# Shaping a minibinder against a DUF1425 protein

The target is a DUF1425 domain-containing protein from a Polyangiaceae bacterium, and the sequence shown may be just one domain of it.

Target sequence: MHFSKSVVLSLLVLCACGGPLKYAPKATARAPEADAAIVADVKEAQHATRLSVKLEHLAPPGRIQEGSKTYLVWQRKSSDTAWTRVAALAYDEGSREGKLEEATVPETSFQVMVTAEEKPDAASPSPHVVVEQKVNQ

Starting binder, 84 residues: MEEKIKEYVDEVIEAIKNFMPEEMIEEALNKGRAFNFVGPDGGESINADPISIKSKFGEENKDYVMELIKKKAKEYLEEKKKQQ

Folding the sequences together gives this model.
């Protein structure tokens, strides 16, 4: 697999917006005490976004669903497309904090979701959603 | 196993080269941040964090793979500096 397909686009770049986008979505009823922070640093010229995700007061994944061992972050371009795995949260049981410090998303407008999962290499999301957020939409 | 590790590391390094400005690579190395890239719709993402590397290659290979990625990313930065 490679990311190097050379698609040279004549971009009519719409310059624009300053600064990273910051979101604090309400967690779902599965994790009602969790506090989420999502930061999306959209890079229009590169058609990409630096994404970070932090959840505080987050129960261990096995409390969300028996057998779950990790939280995964997912991205999709729109409701018409499938979810693609972004990365696992680094979960610290002592502080009850899950964090993804940085991932590169090749979109400037997309949706994000966090789920409890049994394996960090899950191919598709479980139904055990704790956070959802539309980014730059 | 060694060939799979090499193939994976090559994929990670190609993603770094294609999607990260040099300043961001240096920052990630200095801060010990992992490299994670979302694949296109329907494609697999490249996850080079400790959790994913352990899952793919086992605990016994985790440090080796992580250090190899760091080494090659540093080598790439040094090569680019020579071309200034």
């Amino acid at each position: 697999m490679h990311f190097s397909k050379s698609v040279v686009l004549s971009l009519l770049v719409l310059c624009a917006c300053g600064g990273p986008l910051k979101y604090a979505p309400k967690a779902t009823a599965r994790a009602p005490e969790a506090d989420a922070a999502i930061v999306a640093d959209v890079k229009e010229a590169q058609h990409a976004t630096r994404l970070s995700v932090k959840l505080e007061h987050l129960a261990p994944p096995g409390r969300i669903q028996e057998g779950s061992k990790t939280y995964l972050v997912w991205q999709r371009k729109s409701s018409d497309t499938a979810w693609t795995r972004v990365a696992a949260l680094a979960y610290d049981e002592g502080s009850r904090e899950g964090k993804l410090e940085e991932a590169t998303v090749p979109e400037t407008s997309f949706q994000v979701m966090v789920t409890a999962e049994e394996k960090p290499d899950a191919a598709s999301p479980s139904p055990h959603v704790v956070v959802e957020q539309k980014v730059n939409q | 196993m060694e060939e799979k590790i090499k193939e994976y590391v090559d994929e990670v390094i190609e993603a770094i080269k294609n999607f990260m400005p040099e300043e961001m690579i240096e920052e990630a190395l200095n801060k010990g941040r992992a490299f994670n890239f979302v694949g296109p719709d329907g494609g697999e993402s490249i996850n080079a964090d400790p959790i994913s590397i352990k899952s793919k290659f086992g605990e016994e290979n985790k440090d080796y793979v992580m250090e190899l990625i760091k080494k090659k990313a540093k080598e790439y930065l040094e090569e680019k500096k020579k071309q200034q």

The site consists mostly of beta strands, including the target's Thr84 to Ala88 and Ala103 to Val105, with loops carrying Pro106 and Pro120. Charged target residues such as Lys43, Arg50, Arg85 and Glu102 lie among these smaller side chains.

All structures and binding effects described here come from computer prediction, not from experiments. Each design is made from the running best and compared with it, beginning with the starting binder.

## 1. M24L

M24L leaves predicted binding essentially unchanged. The binder's Met24, in a loop, rests against the target's Arg50, and leucine keeps that contact while also reaching the target's Lys43. The pose shifts, with small gains and losses elsewhere. Either nonpolar side chain seems able to lie along the hydrocarbon part of the arginine. The starting binder remains the running best.

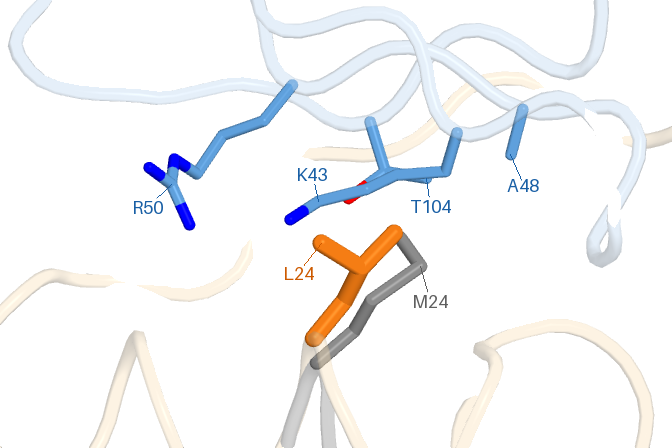
M24L near target Lys43, Ala48, Arg50 and Thr104, with the old binder laid onto the new pose, the old side chain gray, the new one orange and target residues blue. Dashes in these pictures mark polar contacts in a single prediction; some don't hold up in repeat predictions, and the text doesn't count them.

## 2. V38F/G43T

V38F/G43T is predicted to weaken binding severely, and the model cannot place the binder reliably. Before the edits, the binder's loop residue Val38 nestles among the target's Thr84, Val86, Val105 and Pro106 and forms a backbone hydrogen bond with target Thr104. The binder's Gly43 only grazes target Thr84. A phenyl ring may overfill the valine's niche, or threonine may strain the loop, and the pair is dropped without telling us which.

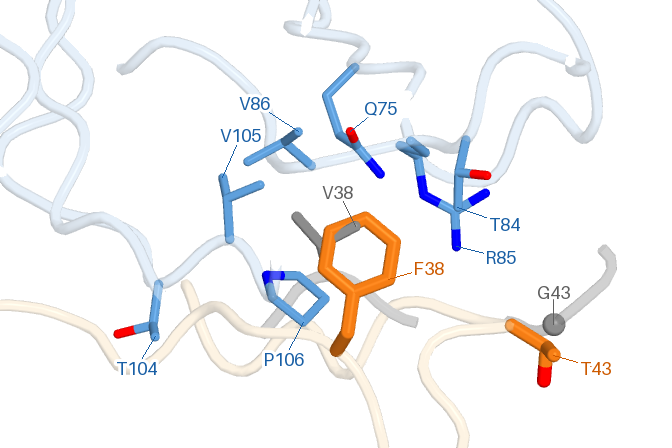
V38F/G43T with target Thr84, Val86, Thr104, Val105 and Pro106.

## 3. P21G/S45E

With P21G/S45E, predicted binding is greatly reduced, and no dependable pose emerges. In the running best, the binder's Pro21 leans on target Gln46, while its Ser45 hydrogen-bonds to the backbone of target Arg85. Both binder residues sit in loops. Glycine gives up proline's rigidity, and glutamate cannot donate a hydrogen bond as the serine hydroxyl can. Either could be responsible, and neither edit is kept.

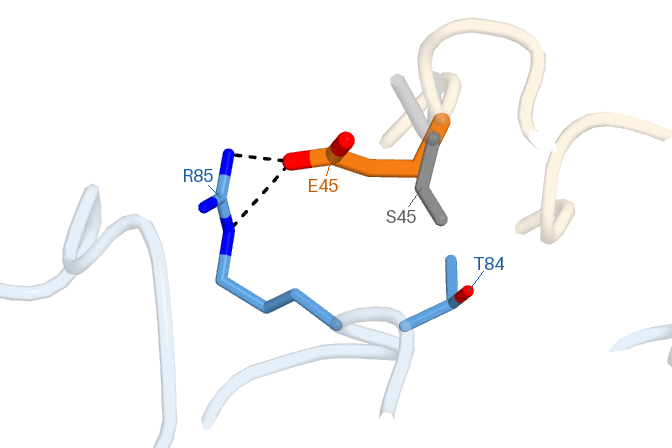
S45E beside target Thr84 and Arg85.

## 4. Y8F/M24L/I25T

Y8F/M24L/I25T is predicted to strengthen binding, and this design becomes the running best. Binder positions 8, in the first helix, and 25, in a loop, have no lasting target contact before or after, and position 24 now leaves target Arg50.

The gains appear nearby. The binder's Phe19 forms a backbone hydrogen bond to target Arg50, and its Glu23 makes salt bridges with target Lys43 and Arg50. The binder's Glu27 loses its bridge to that arginine. The binder's Arg33 escapes the arginine's like charge but also loses its bridge to target Glu102. A resettled loop is a plausible explanation. M24L alone was neutral, so the benefit presumably needs at least one of the other edits.

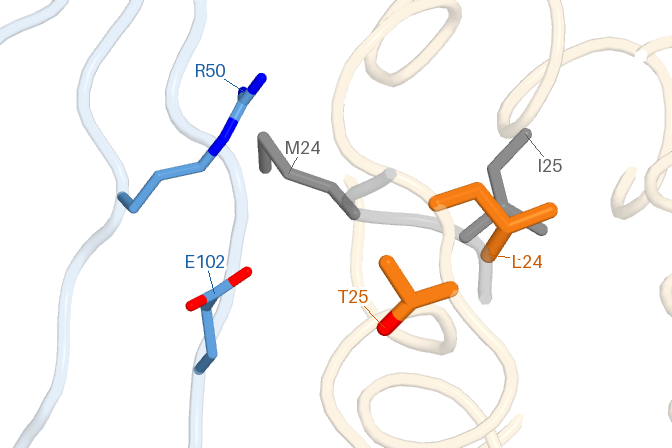
M24L and I25T with target Arg50 and Glu102.

## 5. E23Y/V38F

E23Y/V38F is expected to reduce affinity sharply, and the complex can no longer be modelled with confidence. Tyrosine removes the negative charge that pairs the binder's Glu23 with target Lys43 and Arg50. Phenylalanine again replaces the binder's closely surrounded Val38. Its presence in both this design and design 2 makes the ring a suspect, though it is never tested alone. The running best stands.

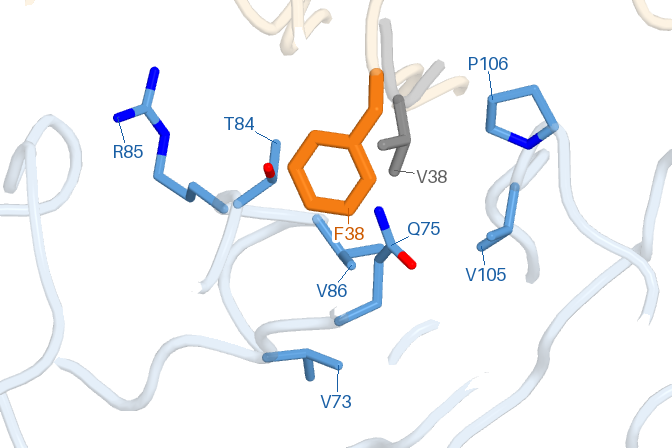
V38F, laid onto the earlier design's pose, among target Gln75, Thr84, Val86, Val105 and Pro106.

## 6. M20Q

M20Q reduces predicted binding and is set aside. The binder's loop residue Met20 brushes target Arg50, Glu102 and Thr104, and glutamine keeps only the light contacts with Arg50 and Glu102. The binder's Glu23 ends up near the like charges of target Asp41 and Glu102, while its Arg33 switches salt bridges from target Glu101 to Glu102. A polar amide may hold this loop in place less well than methionine does.

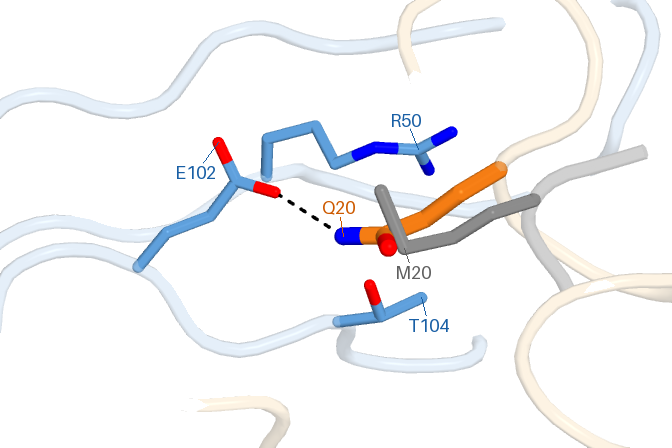
M20Q near target Arg50, Glu102 and Thr104.

## 7. G42A

G42A is predicted to weaken binding. At this binder loop position, glycine and alanine both just skim target Thr84. The losses are farther off: the binder's Glu23 gives up its salt bridge with target Lys43, and its Arg33 parts from target Glu101 and Glu102. The local contact does not explain this, although the loop may need a backbone shape that glycine adopts more easily. Glycine stays.

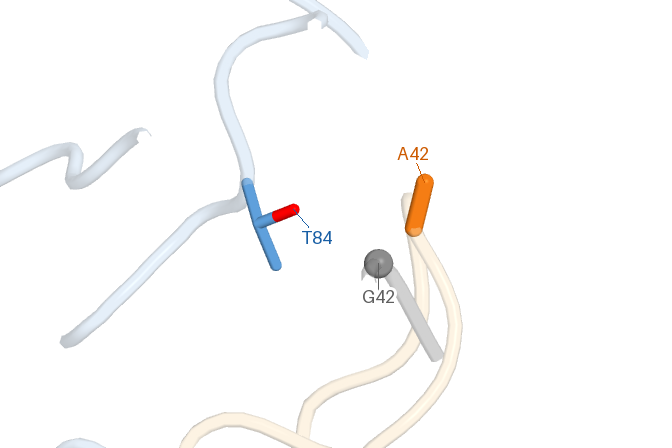
G42A beside target Thr84.

## 8. K31L/R33I

Predicted binding falls steeply with K31L/R33I, and the binder's placement becomes uncertain. In the running best, the binder's Lys31, in the second helix, lightly touches target Glu101. Its loop residue Arg33 forms a salt bridge with that glutamate and lies against target Glu102. The edits present nonpolar side chains to an acidic patch, which probably removes useful attraction. Their separate effects are unknown, and both are discarded.

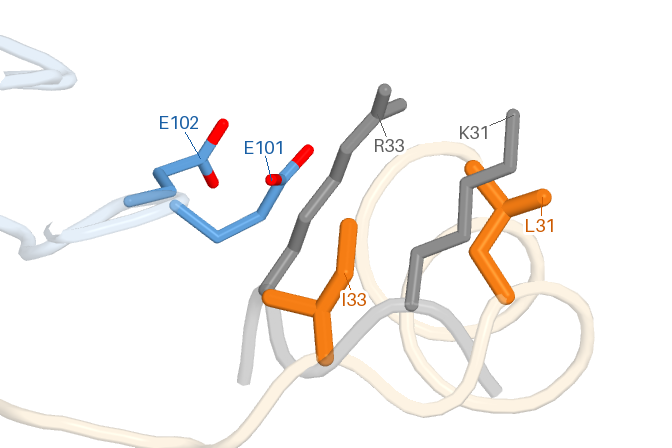
K31L/R33I, laid onto the earlier design's pose, near target Glu101 and Glu102.

## 9. I51L

I51L is expected to reduce affinity by a large margin. The binder's Ile51, in the third helix, sits snugly against target Ala88 and Pro120. Leucine makes only glancing contact with these and with target Thr70 and Leu89. The two side chains have the same atoms but branch at different carbons, so this surface appears to select for shape as well as hydrophobicity. Isoleucine is retained.

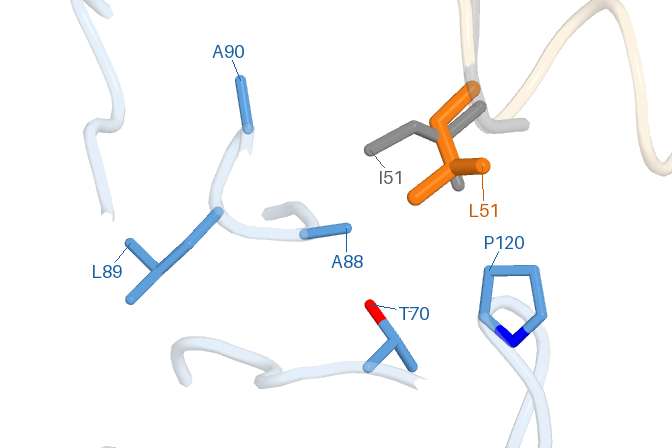
I51L with target Thr70, Ala88, Leu89, Ala90 and Pro120.

## 10. F37H/G39F

F37H/G39F is predicted to weaken binding drastically, leaving no trustworthy pose. The binder's Phe37, in its first strand, normally lies against target Thr104, and its Gly39 grazes target Pro106. Histidine makes the first position more polar, while phenylalanine adds bulk to the following loop. Either could disturb the backbone pairing between the binder's Val38 and target Thr104. Neither edit is carried forward.

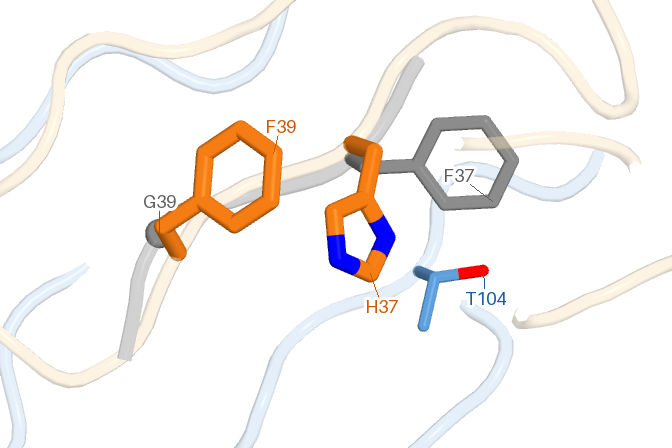
F37H/G39F near target Thr104.

## 11. S52G

S52G improves predicted binding and becomes part of the running best. Binder position 52, in the third helix, makes no persistent target contact as serine or glycine. Its neighbour Ile51, however, now also meets target Ala90, and the binder's Arg33 trades its salt bridge with target Glu101 for one with Glu102. Glycine usually destabilizes a helix, but here it may let Ile51 settle more fully onto the target.

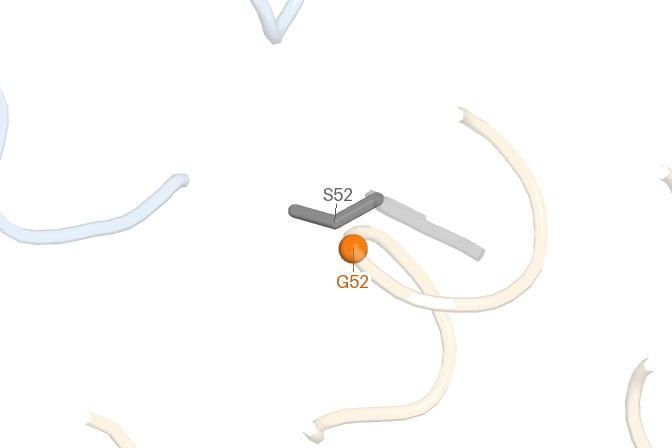
S52G, with no target residue close enough to be drawn.

## 12. N18Q

Predicted binding is about the same with N18Q. Binder position 18 is in the first helix, and neither amide holds a contact with the target. Lengthening the side chain by one carbon changes little, as one might expect away from the interface. The running best keeps asparagine.

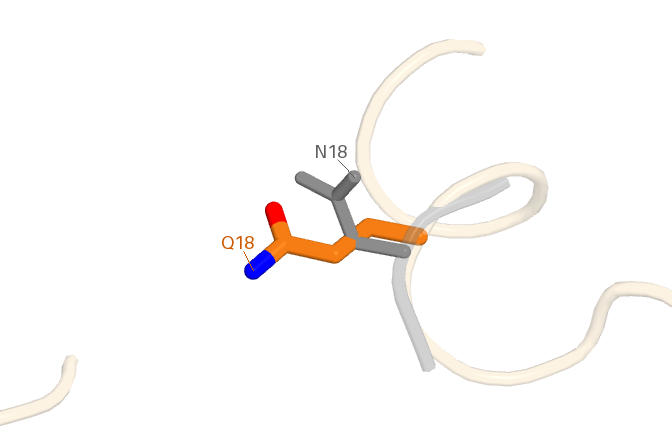
N18Q, with no target residue near enough to show.

## 13. F37V/G42A

F37V/G42A is predicted to weaken binding greatly. Valine at binder position 37 only brushes target Thr104, where phenylalanine made firm contact. The binder's Ala42 lightly touches target Thr84, as glycine did, and also Arg85 and Ala123. The binder's Phe19 loses its backbone hydrogen bond to target Arg50, and new contacts elsewhere do not make up the loss. G42A alone cost less in an earlier background, which suggests that removing the ring adds to the damage. The pair is rejected.

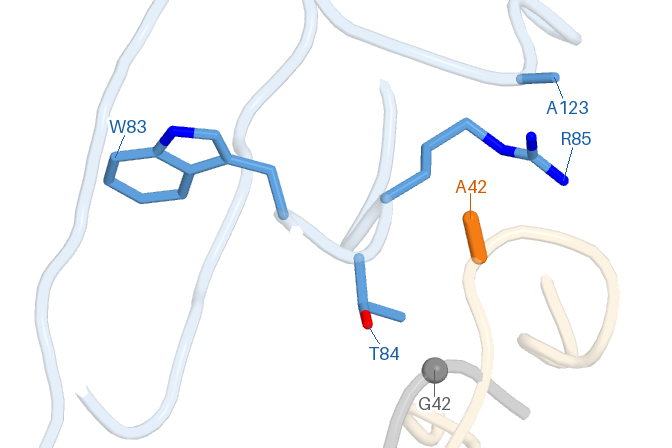
G42A near target Trp83, Thr84, Arg85 and Ala123, with the old binder laid onto the new pose.

## 14. S45R/I51M

S45R/I51M is expected to reduce affinity heavily, and the model finds no convincing arrangement of the complex. The binder's Ser45 had bonded to the backbone of target Arg85, and arginine would bring bulk and like charge to that spot. Methionine replaces the binder's Ile51, which lay against target Ala88 and Ala90, with a flexible, unbranched chain. Both changes are plausible causes, so the running best keeps serine and isoleucine.

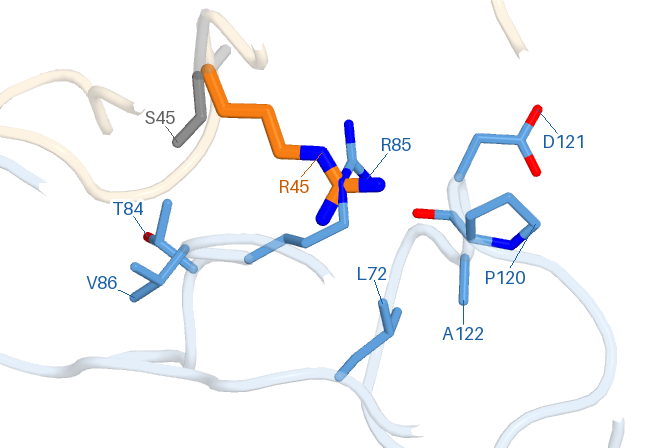
S45R, laid onto the earlier design's pose, near target Thr84, Arg85, Val86, Pro120 and Asp121.

## 15. E11R/N18K

E11R/N18K is expected to enhance affinity, making this the new running best. Both positions are in the binder's first helix, and neither has a stable target contact before or after. Elsewhere, the binder's Phe19 gains contact with target Ala48, and its Ser55 with target Pro120. The added positive charge may alter how the helix sits, but the contacts do not reveal a mechanism or which edit matters.

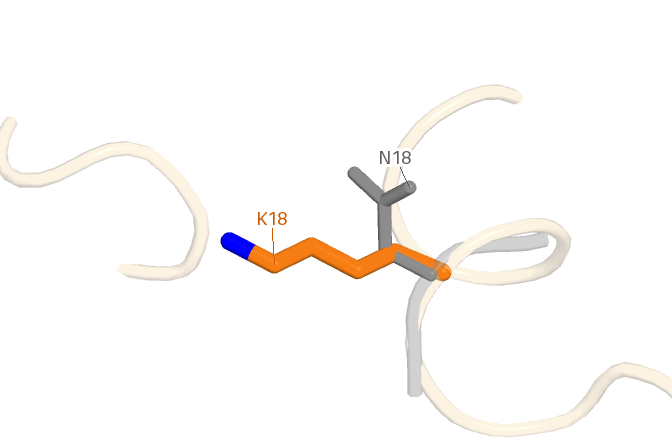
N18K, with no target residue within drawing range.

## 16. D49W

D49W brings a large drop in predicted binding, with no reliable pose. The binder's Asp49 is in the loop before the third helix and only skims target Ala87 and Ala88. Light contact need not mean spare room: tryptophan may collide with the target strand, or the loop may depend on aspartate for its shape. The edit is not kept.

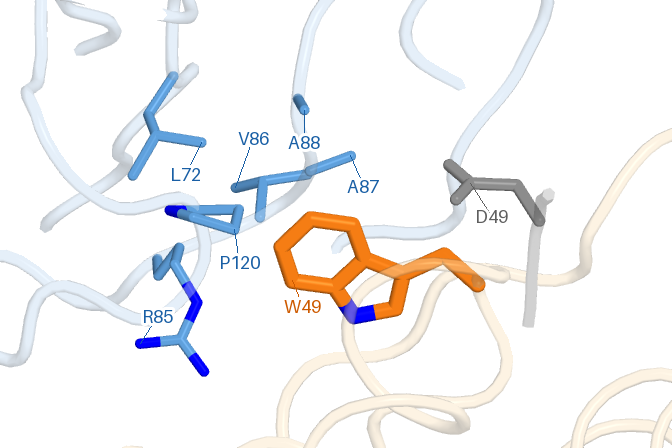
D49W with target Arg85, Val86, Ala87, Ala88 and Pro120.

## 17. M20F/E23R/V38I

M20F/E23R/V38I is predicted to weaken binding markedly. The binder's Phe20 presses against target Lys43, Arg50 and Thr104, making more contact than methionine did. At binder position 23, arginine swaps a salt bridge with target Arg50 for one with Glu102 and lies against Arg50 despite their like charges. The binder's Ile38 keeps its backbone bond to target Thr104 and reaches target Gln75, but loses Val105.

The binder's Glu22 gains a bridge to target Arg50, yet its Phe19 and Ser45 lose their hydrogen bonds to target Arg50 and Arg85, respectively. The new contacts seem to come at the expense of better ones, though no single edit can be blamed. The running best is unchanged.

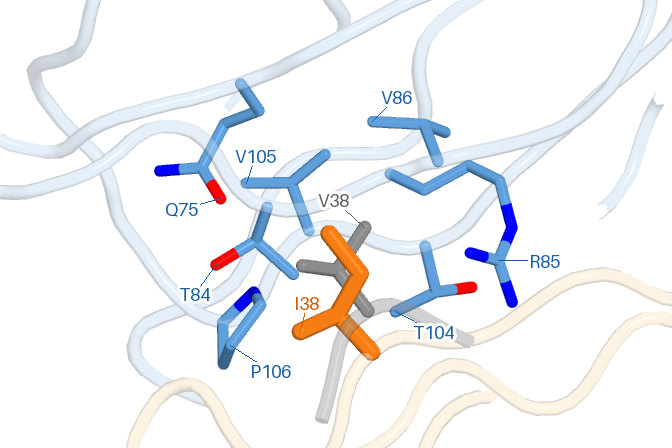
V38I among target Gln75, Thr84, Val86, Thr104, Val105 and Pro106.

## The final design

The best design overall is design 15, which carries Y8F/E11R/N18K/M24L/I25T/S52G. Its interface is modelled with confidence, and its predicted binding is far better than the starting binder's. None of the edited side chains makes lasting contact with the target, so the gains are probably indirect.

Final sequence: MEEKIKEFVDRVIEAIKKFMPEELTEEALNKGRAFNFVGPDGGESINADPIGIKSKFGEENKDYVMELIKKKAKEYLEEKKKQQ

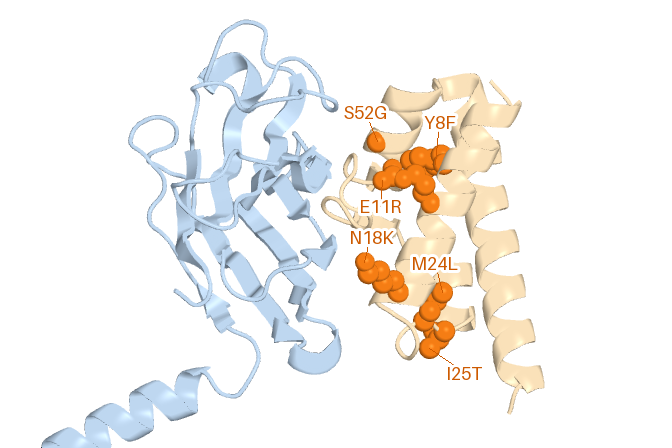
The whole final complex, with the target pale blue, the binder pale orange and the side chains that differ from the start as orange spheres.

## What this target wants from a binder

The predictions favor a binder whose backbone pairs with target Thr104, with a compact valine at binder position 38 fitting among target Thr84, Val86, Val105 and Pro106. The binder's Phe19 and Phe37 provide aromatic contact with target Thr104, and its Asn36 rests against target Ala87 and Ala103. At binder position 51, isoleucine is the preferred shape for target Ala88, Ala90 and Pro120, with glycine favored next to it at 52.

Small polar side chains suit the target's Arg85 and Val86, which the binder's Ser45 and Asn47 engage through hydrogen bonds. Complementary charges complete the modelled interface: binder Glu23 with target Arg50, binder Glu44 with target Arg85, and binder Arg33 with target Glu102.

The clearest binder edits to avoid are those tested alone: leucine at 51, tryptophan at 49, alanine at 42 and glutamine at 20. With less certainty, since they come from combined edits, the predictions also disfavor added bulk at 38, 39, 43 or 45, replacing Phe37, and removing or reversing the charges at 23, 31 and 33.